Engineer: The target is a thioredoxin-dependent peroxiredoxin from Bacteria candidate phyla, with this sequence: MTDTTPKPVFQVGDKAPTFDLPNQKGQIISSKQLLESGQKILLVFYPSDMTPGCTIQLCGIRDIYQEYRELNVTVLGINHGDQKSHQKFIDMHKYQFDILVDTDKIISREFGQIGSFFGNPTVKRGVILIDTNGKIIYIKQGQQDNQEVIKFVKGLPKD

The starting design is a 91-residue minibinder: GLSEEELEKLVERVVKEAEEQKEDPDFEFTEEGFEVLMRFMRKAYQAYKEGRLDDLINAKMQKIREADPEGAERFLRMALRIKELLEEALQ

In silico complex, binder last:
Amino acid sequence: MTDTTPKPVFQVGDKAPTFDLPNQKGQIISSKQLLESGQKILLVFYPSDMTPGCTIQLCGIRDIYQEYRELNVTVLGINHGDQKSHQKFIDMHKYQFDILVDTDKIISREFGQIGSFFGNPTVKRGVILIDTNGKIIYIKQGQQDNQEVIKFVKGLPKD
Amino acid sequence: GLSEEELEKLVERVVKEAEEQKEDPDFEFTEEGFEVLMRFMRKAYQAYKEGRLDDLINAKMQKIREADPEGAERFLRMALRIKELLEEALQ
Repeated sequence: MTDTTPKPVFQVGDKAPTFDLPNQKGQIISSKQLLESGQKILLVFYPSDMTPGCTIQLCGIRDIYQEYRELNVTVLGINHGDQKSHQKFIDMHKYQFDILVDTDKIISREFGQIGSFFGNPTVKRGVILIDTNGKIIYIKQGQQDNQEVIKFVKGLPKD
Repeated sequence: GLSEEELEKLVERVVKEAEEQKEDPDFEFTEEGFEVLMRFMRKAYQAYKEGRLDDLINAKMQKIREADPEGAERFLRMALRIKELLEEALQ
């Protein structure tokens, strides 16, 4: 069944979809539980494990991950790769954050992060920051600028 | 004719040229995208030998445009480049 209704574009202030997805180890990561525990969530959508651009993107996060940790931001990578692919990507580059398994691109689609190539769906490159109240507070398509994101979070009201 | 390895080299050229032009800075070719291009290249090669490559490109472009108007332009540009490369390789 083809849905011809235009899908809404997320804006800052919109309520984020919730999710329960396995990470690279098969452990279910719940967005509601993370937010309730006081963690903001930085979702990092990317098209495929191991590509040069995706490696640069995630290694950039790895290199400054302590700053995200100190700001109570949980970073979660996400695409349709399986547990084995994600674990290999993490092990090869020593990422300190989980990568979620979105096998059928369902959550990527719910967040508006699906593009296409020769008529085939692809996961877009982009980041979405979710505040502890469940609202989207930062959106960027393409490679994130980590210093911009960190500065943005540091400028937020406490609590 | 062209071997599978030769077709693969043509796809690699198309990908490299597209990356060098940086027409869409948010786009990156993935292994999945490369597999999609290889499947198209094989069909294009066969269609070219049978004199129906233009028909193949037009039909696929129309299908893509129905579902993904934004993607149709990229498809056409890359498909026409593939056609040029097949013409050069088979002269």

How does it sit on the target?

Analyst: All structures and binding outcomes here are computed predictions, not measurements. Binder residues F27, F29, V36, L37, F40, I64, R74, F75 and M78 gather around the target's F117 and F118. Nearby, binder E28 reaches from a loop to hydrogen-bond with target T51 and the backbone of G53 and C54, and forms a salt bridge with R125. Binder E32 and D68 hydrogen-bond to target H80 and S116, respectively.

Engineer: Taking the best design so far as the reference each time, what does G33H/M78I do?

Analyst: G33, in helix 2, only grazes target F117, while M78, in helix 4, lies against F117 and F118. The pair gives a predicted gain and becomes the reference. H33 now rests on F117, I78 keeps both rings, and binder E32 trades its bond to target H80 for a salt bridge with K105. Covering F117 more fully may help, but neither change is isolated.

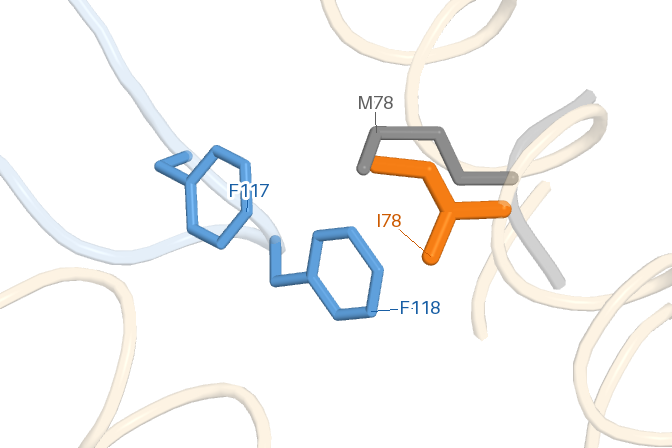
M78I beside target F117 and F118, with the old side chain gray, the new one orange and target residues blue. These views use one predicted model apiece and draw its polar contacts as dashes; the discussion ignores those that don't recur across predictions.

Engineer: What about L37N/F75H?

Analyst: L37, in helix 2, touches both target phenylalanines, and F75, in helix 4, touches F118. The predicted loss is large, so the reference stays. No reliable pose emerges. Polar groups may disrupt the hydrophobic pocket, though either change could be responsible.

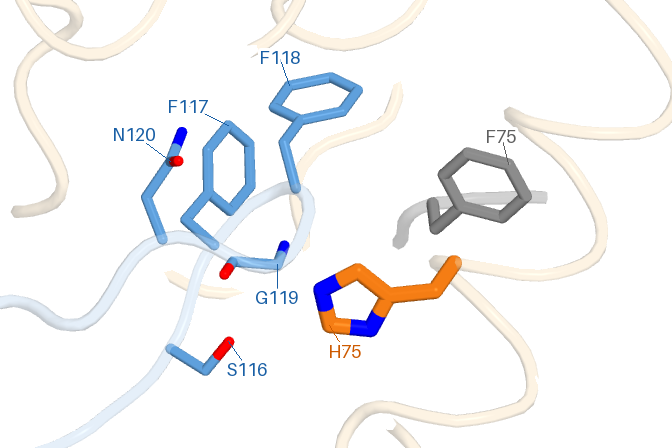
F75H with target residues S116 through N120.

Engineer: And F75D alone?

Analyst: This again removes the ring lying against target F118. It comes out ahead in the prediction and is carried forward. D75 contacts F117 and F118 and hydrogen-bonds to the F118 backbone. Binder A79 also meets F118, while D68 loses its bond to target S116. A polar group apparently suits this position when it finds a backbone partner.

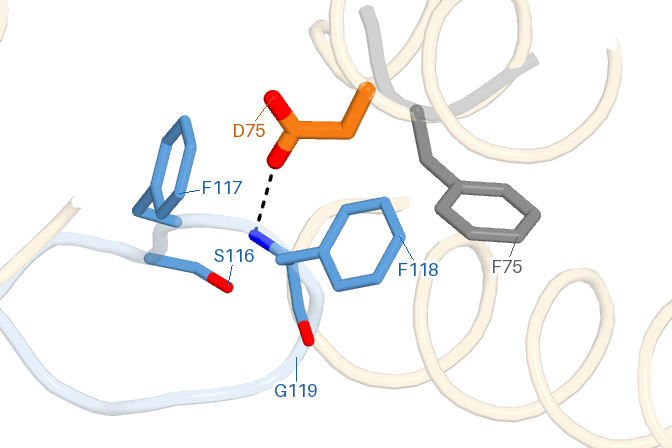
F75D with target S116, F117, F118 and G119.

Engineer: How does M61K fare?

Analyst: M61, in helix 3, has no consistent contact with the target. The prediction is essentially level, and the change is dropped. Lysine finds no lasting partner either, which probably explains the indifference.

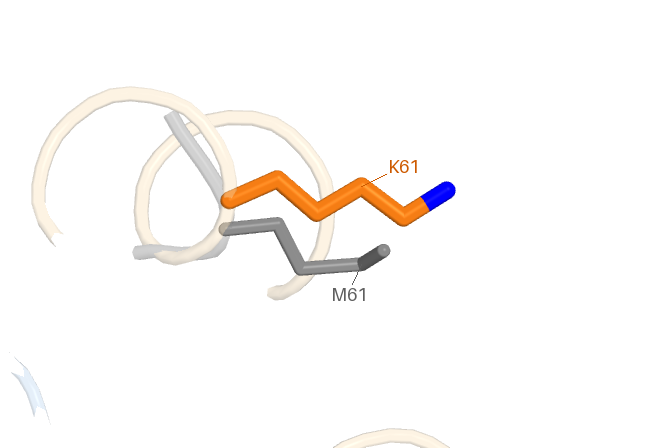
M61K, with no target residue close enough to draw.

Engineer: What happens with E32D?

Analyst: E32, in helix 2, holds the salt bridge to target K105. Aspartate scores below the reference. It hydrogen-bonds to target H80 instead. Since the charge is unchanged, the shorter side chain probably lacks the reach for K105.

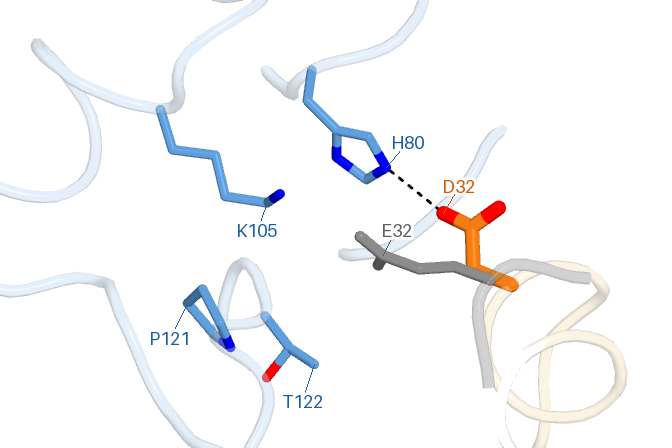
E32D near target H80 and K105.

Engineer: And E32Q?

Analyst: The same glutamate, paired with target K105, now becomes a neutral amide of similar length. This comes out far behind in the prediction. Q32 merely brushes target H80, and the salt bridge is gone. Together, these rounds suggest that both charge and reach matter, and E32 stays.

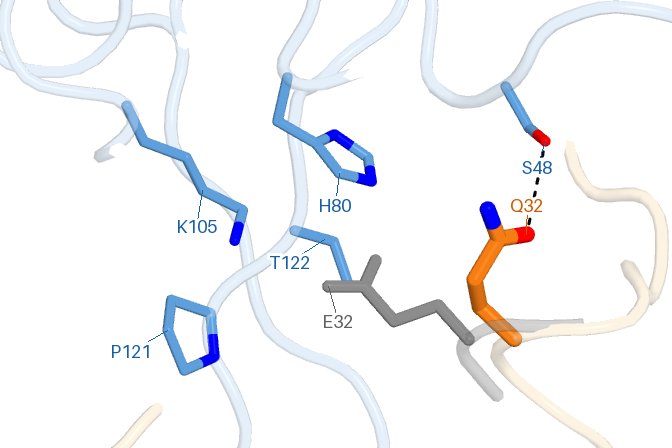
E32Q near target S48, H80 and K105.

Engineer: What does V36Y/A79G/I82M bring?

Analyst: V36, in helix 2, contacts target F117, F118 and N120. In helix 4, A79 rests on F118 and I82 grazes it. The combination scores above the reference and replaces it. Y36 lies against N120 and hydrogen-bonds to the backbone of target P121, while G79 and M82 hardly reach F118. Binder E32 picks up target H80, and E28 gains P52 but loses its bond to C54. The tyrosine's bond is a plausible contributor, though this round cannot separate the changes.

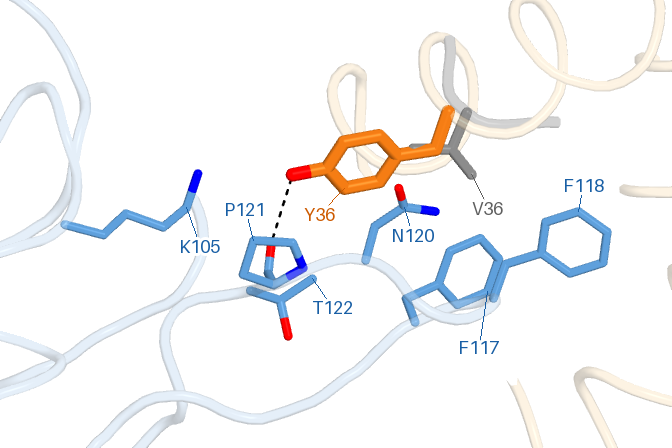
V36Y among target F117, F118, N120 and P121.

Engineer: What about K63Q?

Analyst: K63, in helix 3, only skims target G119. The result is a near tie in the prediction, so K63 remains. Glutamine settles against G119 and hydrogen-bonds to its backbone. The contacts do not explain why that brings no benefit.

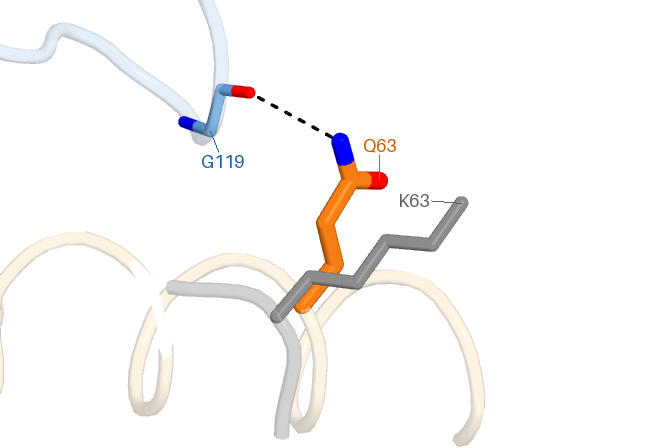
K63Q beside target G119.

Engineer: How does Y36H compare?

Analyst: Y36 touches target N120 and bonds to the P121 backbone. Histidine gives a predicted loss and is set aside. It keeps N120 but loses the bond, probably because it cannot reach as far as the tyrosine hydroxyl. Binder E28 also adjusts, giving up target P52 for closer contact with T51 and a bond to C54.

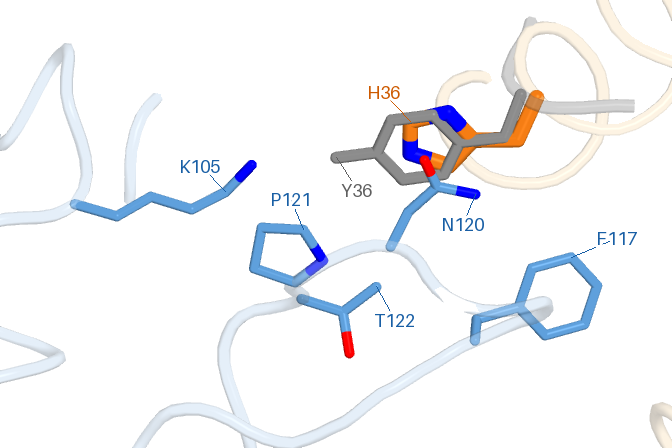
Y36H near target N120, P121 and T122.

Engineer: And Q21E/Y36E/D75N?

Analyst: Q21, in helix 1, has no stable target contact. Y36 and D75 bond to the target backbone at P121 and F118, respectively. This design scores far below the reference. E21 remains unengaged, E36 touches F118 and bonds to N120, and N75 still contacts both phenylalanines, but both backbone bonds disappear. Binder R74 and I78 also leave F117. Those losses may outweigh additions such as a bond from binder H33 to target T122, though no single change can be blamed.

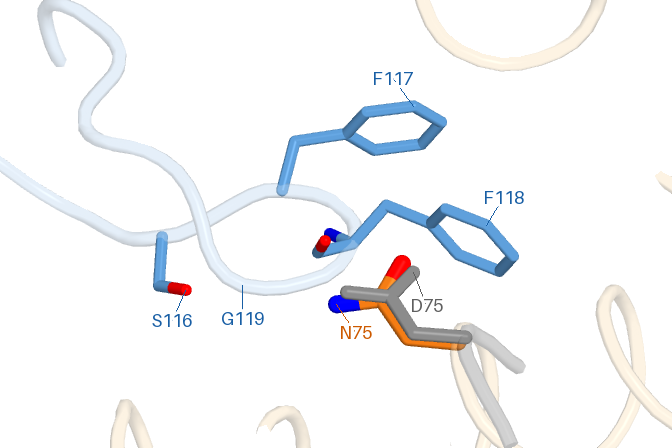
D75N with target residues S116 through G119.

Engineer: What follows from F40Y/K60A/I78S?

Analyst: All three original residues contact target F118. K60, in helix 3, also bonds to its backbone, and I78 also touches F117. The set comes out behind in the prediction. Y40 and S78 keep F118, but A60 loses steady contact and S78 loses F117, although binder Y36 now meets that ring. The missing bond and smaller hydrophobic surface are both plausible causes.

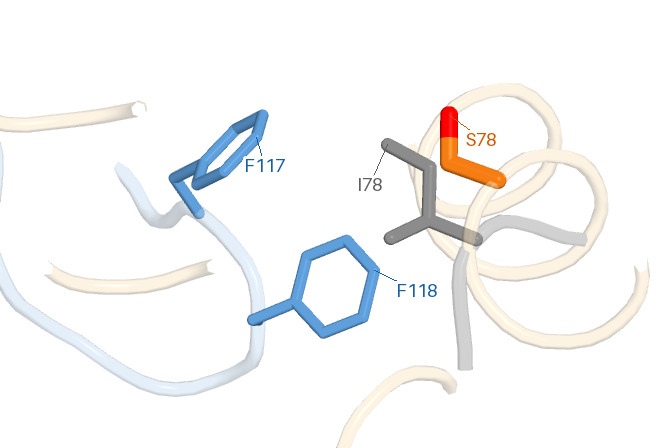
I78S beside target F117 and F118.

Engineer: How about E32L/H33Y/Y36W?

Analyst: Along helix 2, E32 engages target H80 and K105, H33 touches F117, and Y36 engages N120 and P121. The outcome is a predicted loss, leaving the reference in place. Both new aromatics contact target F117 and T122, W36 keeps N120, and binder D26 reaches target G142 and Q143. However, L32 only brushes H80. The added contacts apparently cannot replace the K105 salt bridge and P121 bond.

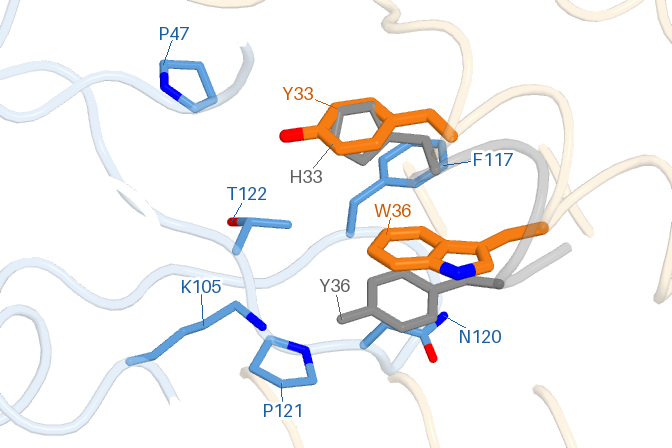
Y36W and H33Y among target F117, N120, P121 and T122.

Engineer: What does Y36S do?

Analyst: It replaces the tyrosine spanning target N120 and P121 with a much shorter hydroxyl-bearing residue. Serine scores below the reference. It scarcely reaches N120 and makes no bond to P121, suggesting that the hydroxyl needs the ring to position it.

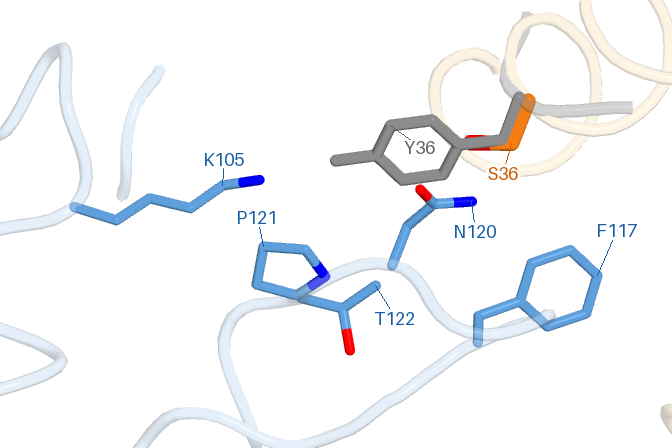
Y36S near target F117, N120 and P121.

Engineer: And E28M/M82Q?

Analyst: E28 bonds to target T51 and the G53 backbone, touches P52 and pairs with R125. M82 grazes F118. A large predicted loss follows, and neither change is kept. M28 rests against T51 and P52 without the polar interactions, while Q82 remains marginal. Position 28 is the likelier cause, since a carboxylate suits the backbone amides at a helix's start and a neighbouring arginine.

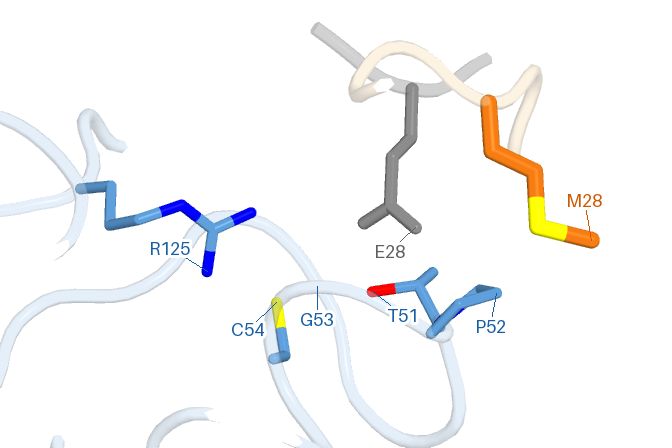
E28M with target T51, P52, G53, C54 and R125.

Engineer: What about D26R/E28K?

Analyst: Both sit in the binder loop, where D26 skims target R125 and E28 links it with T51 and G53. The pair comes out behind in the prediction. R26 has no consistent partner, and K28 retains only target P52. Positive charges probably suit the surroundings of R125 poorly, though the contacts do not explain why this costs less than E28M/M82Q.

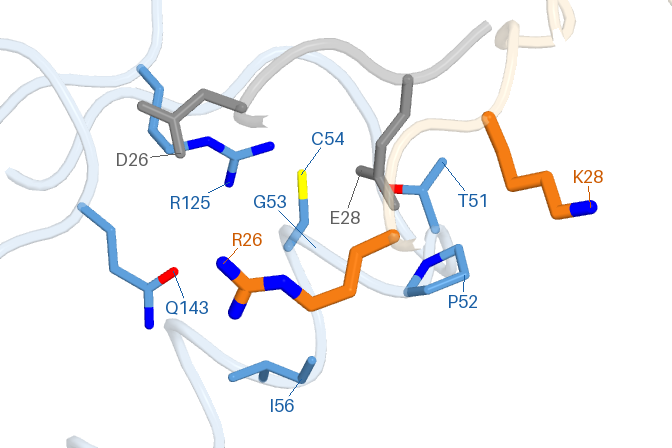
E28K and D26R near target T51, P52, G53, R125 and Q143.

Engineer: How does E32N/F40M fare?

Analyst: E32 contacts target H80 and K105, and F40, also in helix 2, lies against F118. This scores far below the reference. M40 still touches F118, but N32 loses steady contact and the binder shifts. Binder Y36 lets go of target N120 and P121, and K60 loses its backbone bond, despite new contacts elsewhere. Losing the salt bridge fits the E32Q result, but F40M may contribute.

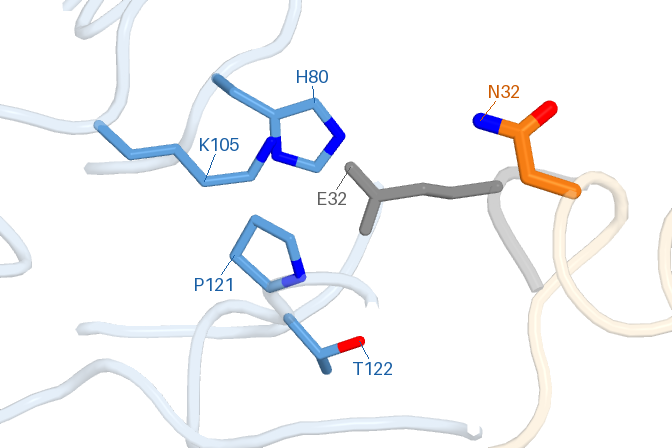
E32N near target H80, K105, P121 and T122.

Engineer: Which design is best overall?

Analyst: The one carrying G33H/V36Y/F75D/M78I/A79G/I82M, which shows a large predicted gain over the start and a confidently modelled interface. Its sequence is: GLSEEELEKLVERVVKEAEEQKEDPDFEFTEEHFEYLMRFMRKAYQAYKEGRLDDLINAKMQKIREADPEGAERDLRIGLRMKELLEEALQ

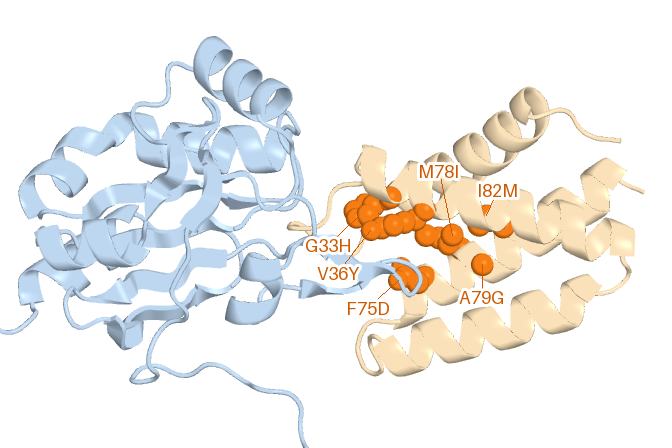
The final complex, with the target pale blue, the binder pale orange and side chains that differ from the start as orange spheres.

Engineer: So what does this target want from a binder?

Analyst: The predictions favor a largely hydrophobic pocket around target F117 and F118, lined here by binder F27, F29, H33, L37, F40, I64, R74 and I78. They also favor polar partners for the F118 backbone, supplied by aspartate at 75 and lysine at 60, although only the aspartate's benefit is isolated.

Around that pocket, they favor glutamate at binder position 28 for target T51, G53 and R125, glutamate at 32 for K105, and tyrosine at 36 for N120 and the P121 backbone. Single changes support the choices at 32 and 36, while the case for 28 rests on paired changes.

They disfavor shortening or neutralizing E32, shrinking Y36, and combinations that remove the acid at 28 or put small polar residues at 37 or 78. The changes at 61 and 63 make little difference. Extra contacts alone do not ensure a predicted gain: preserving the salt bridges and well-placed backbone bonds appears to matter more.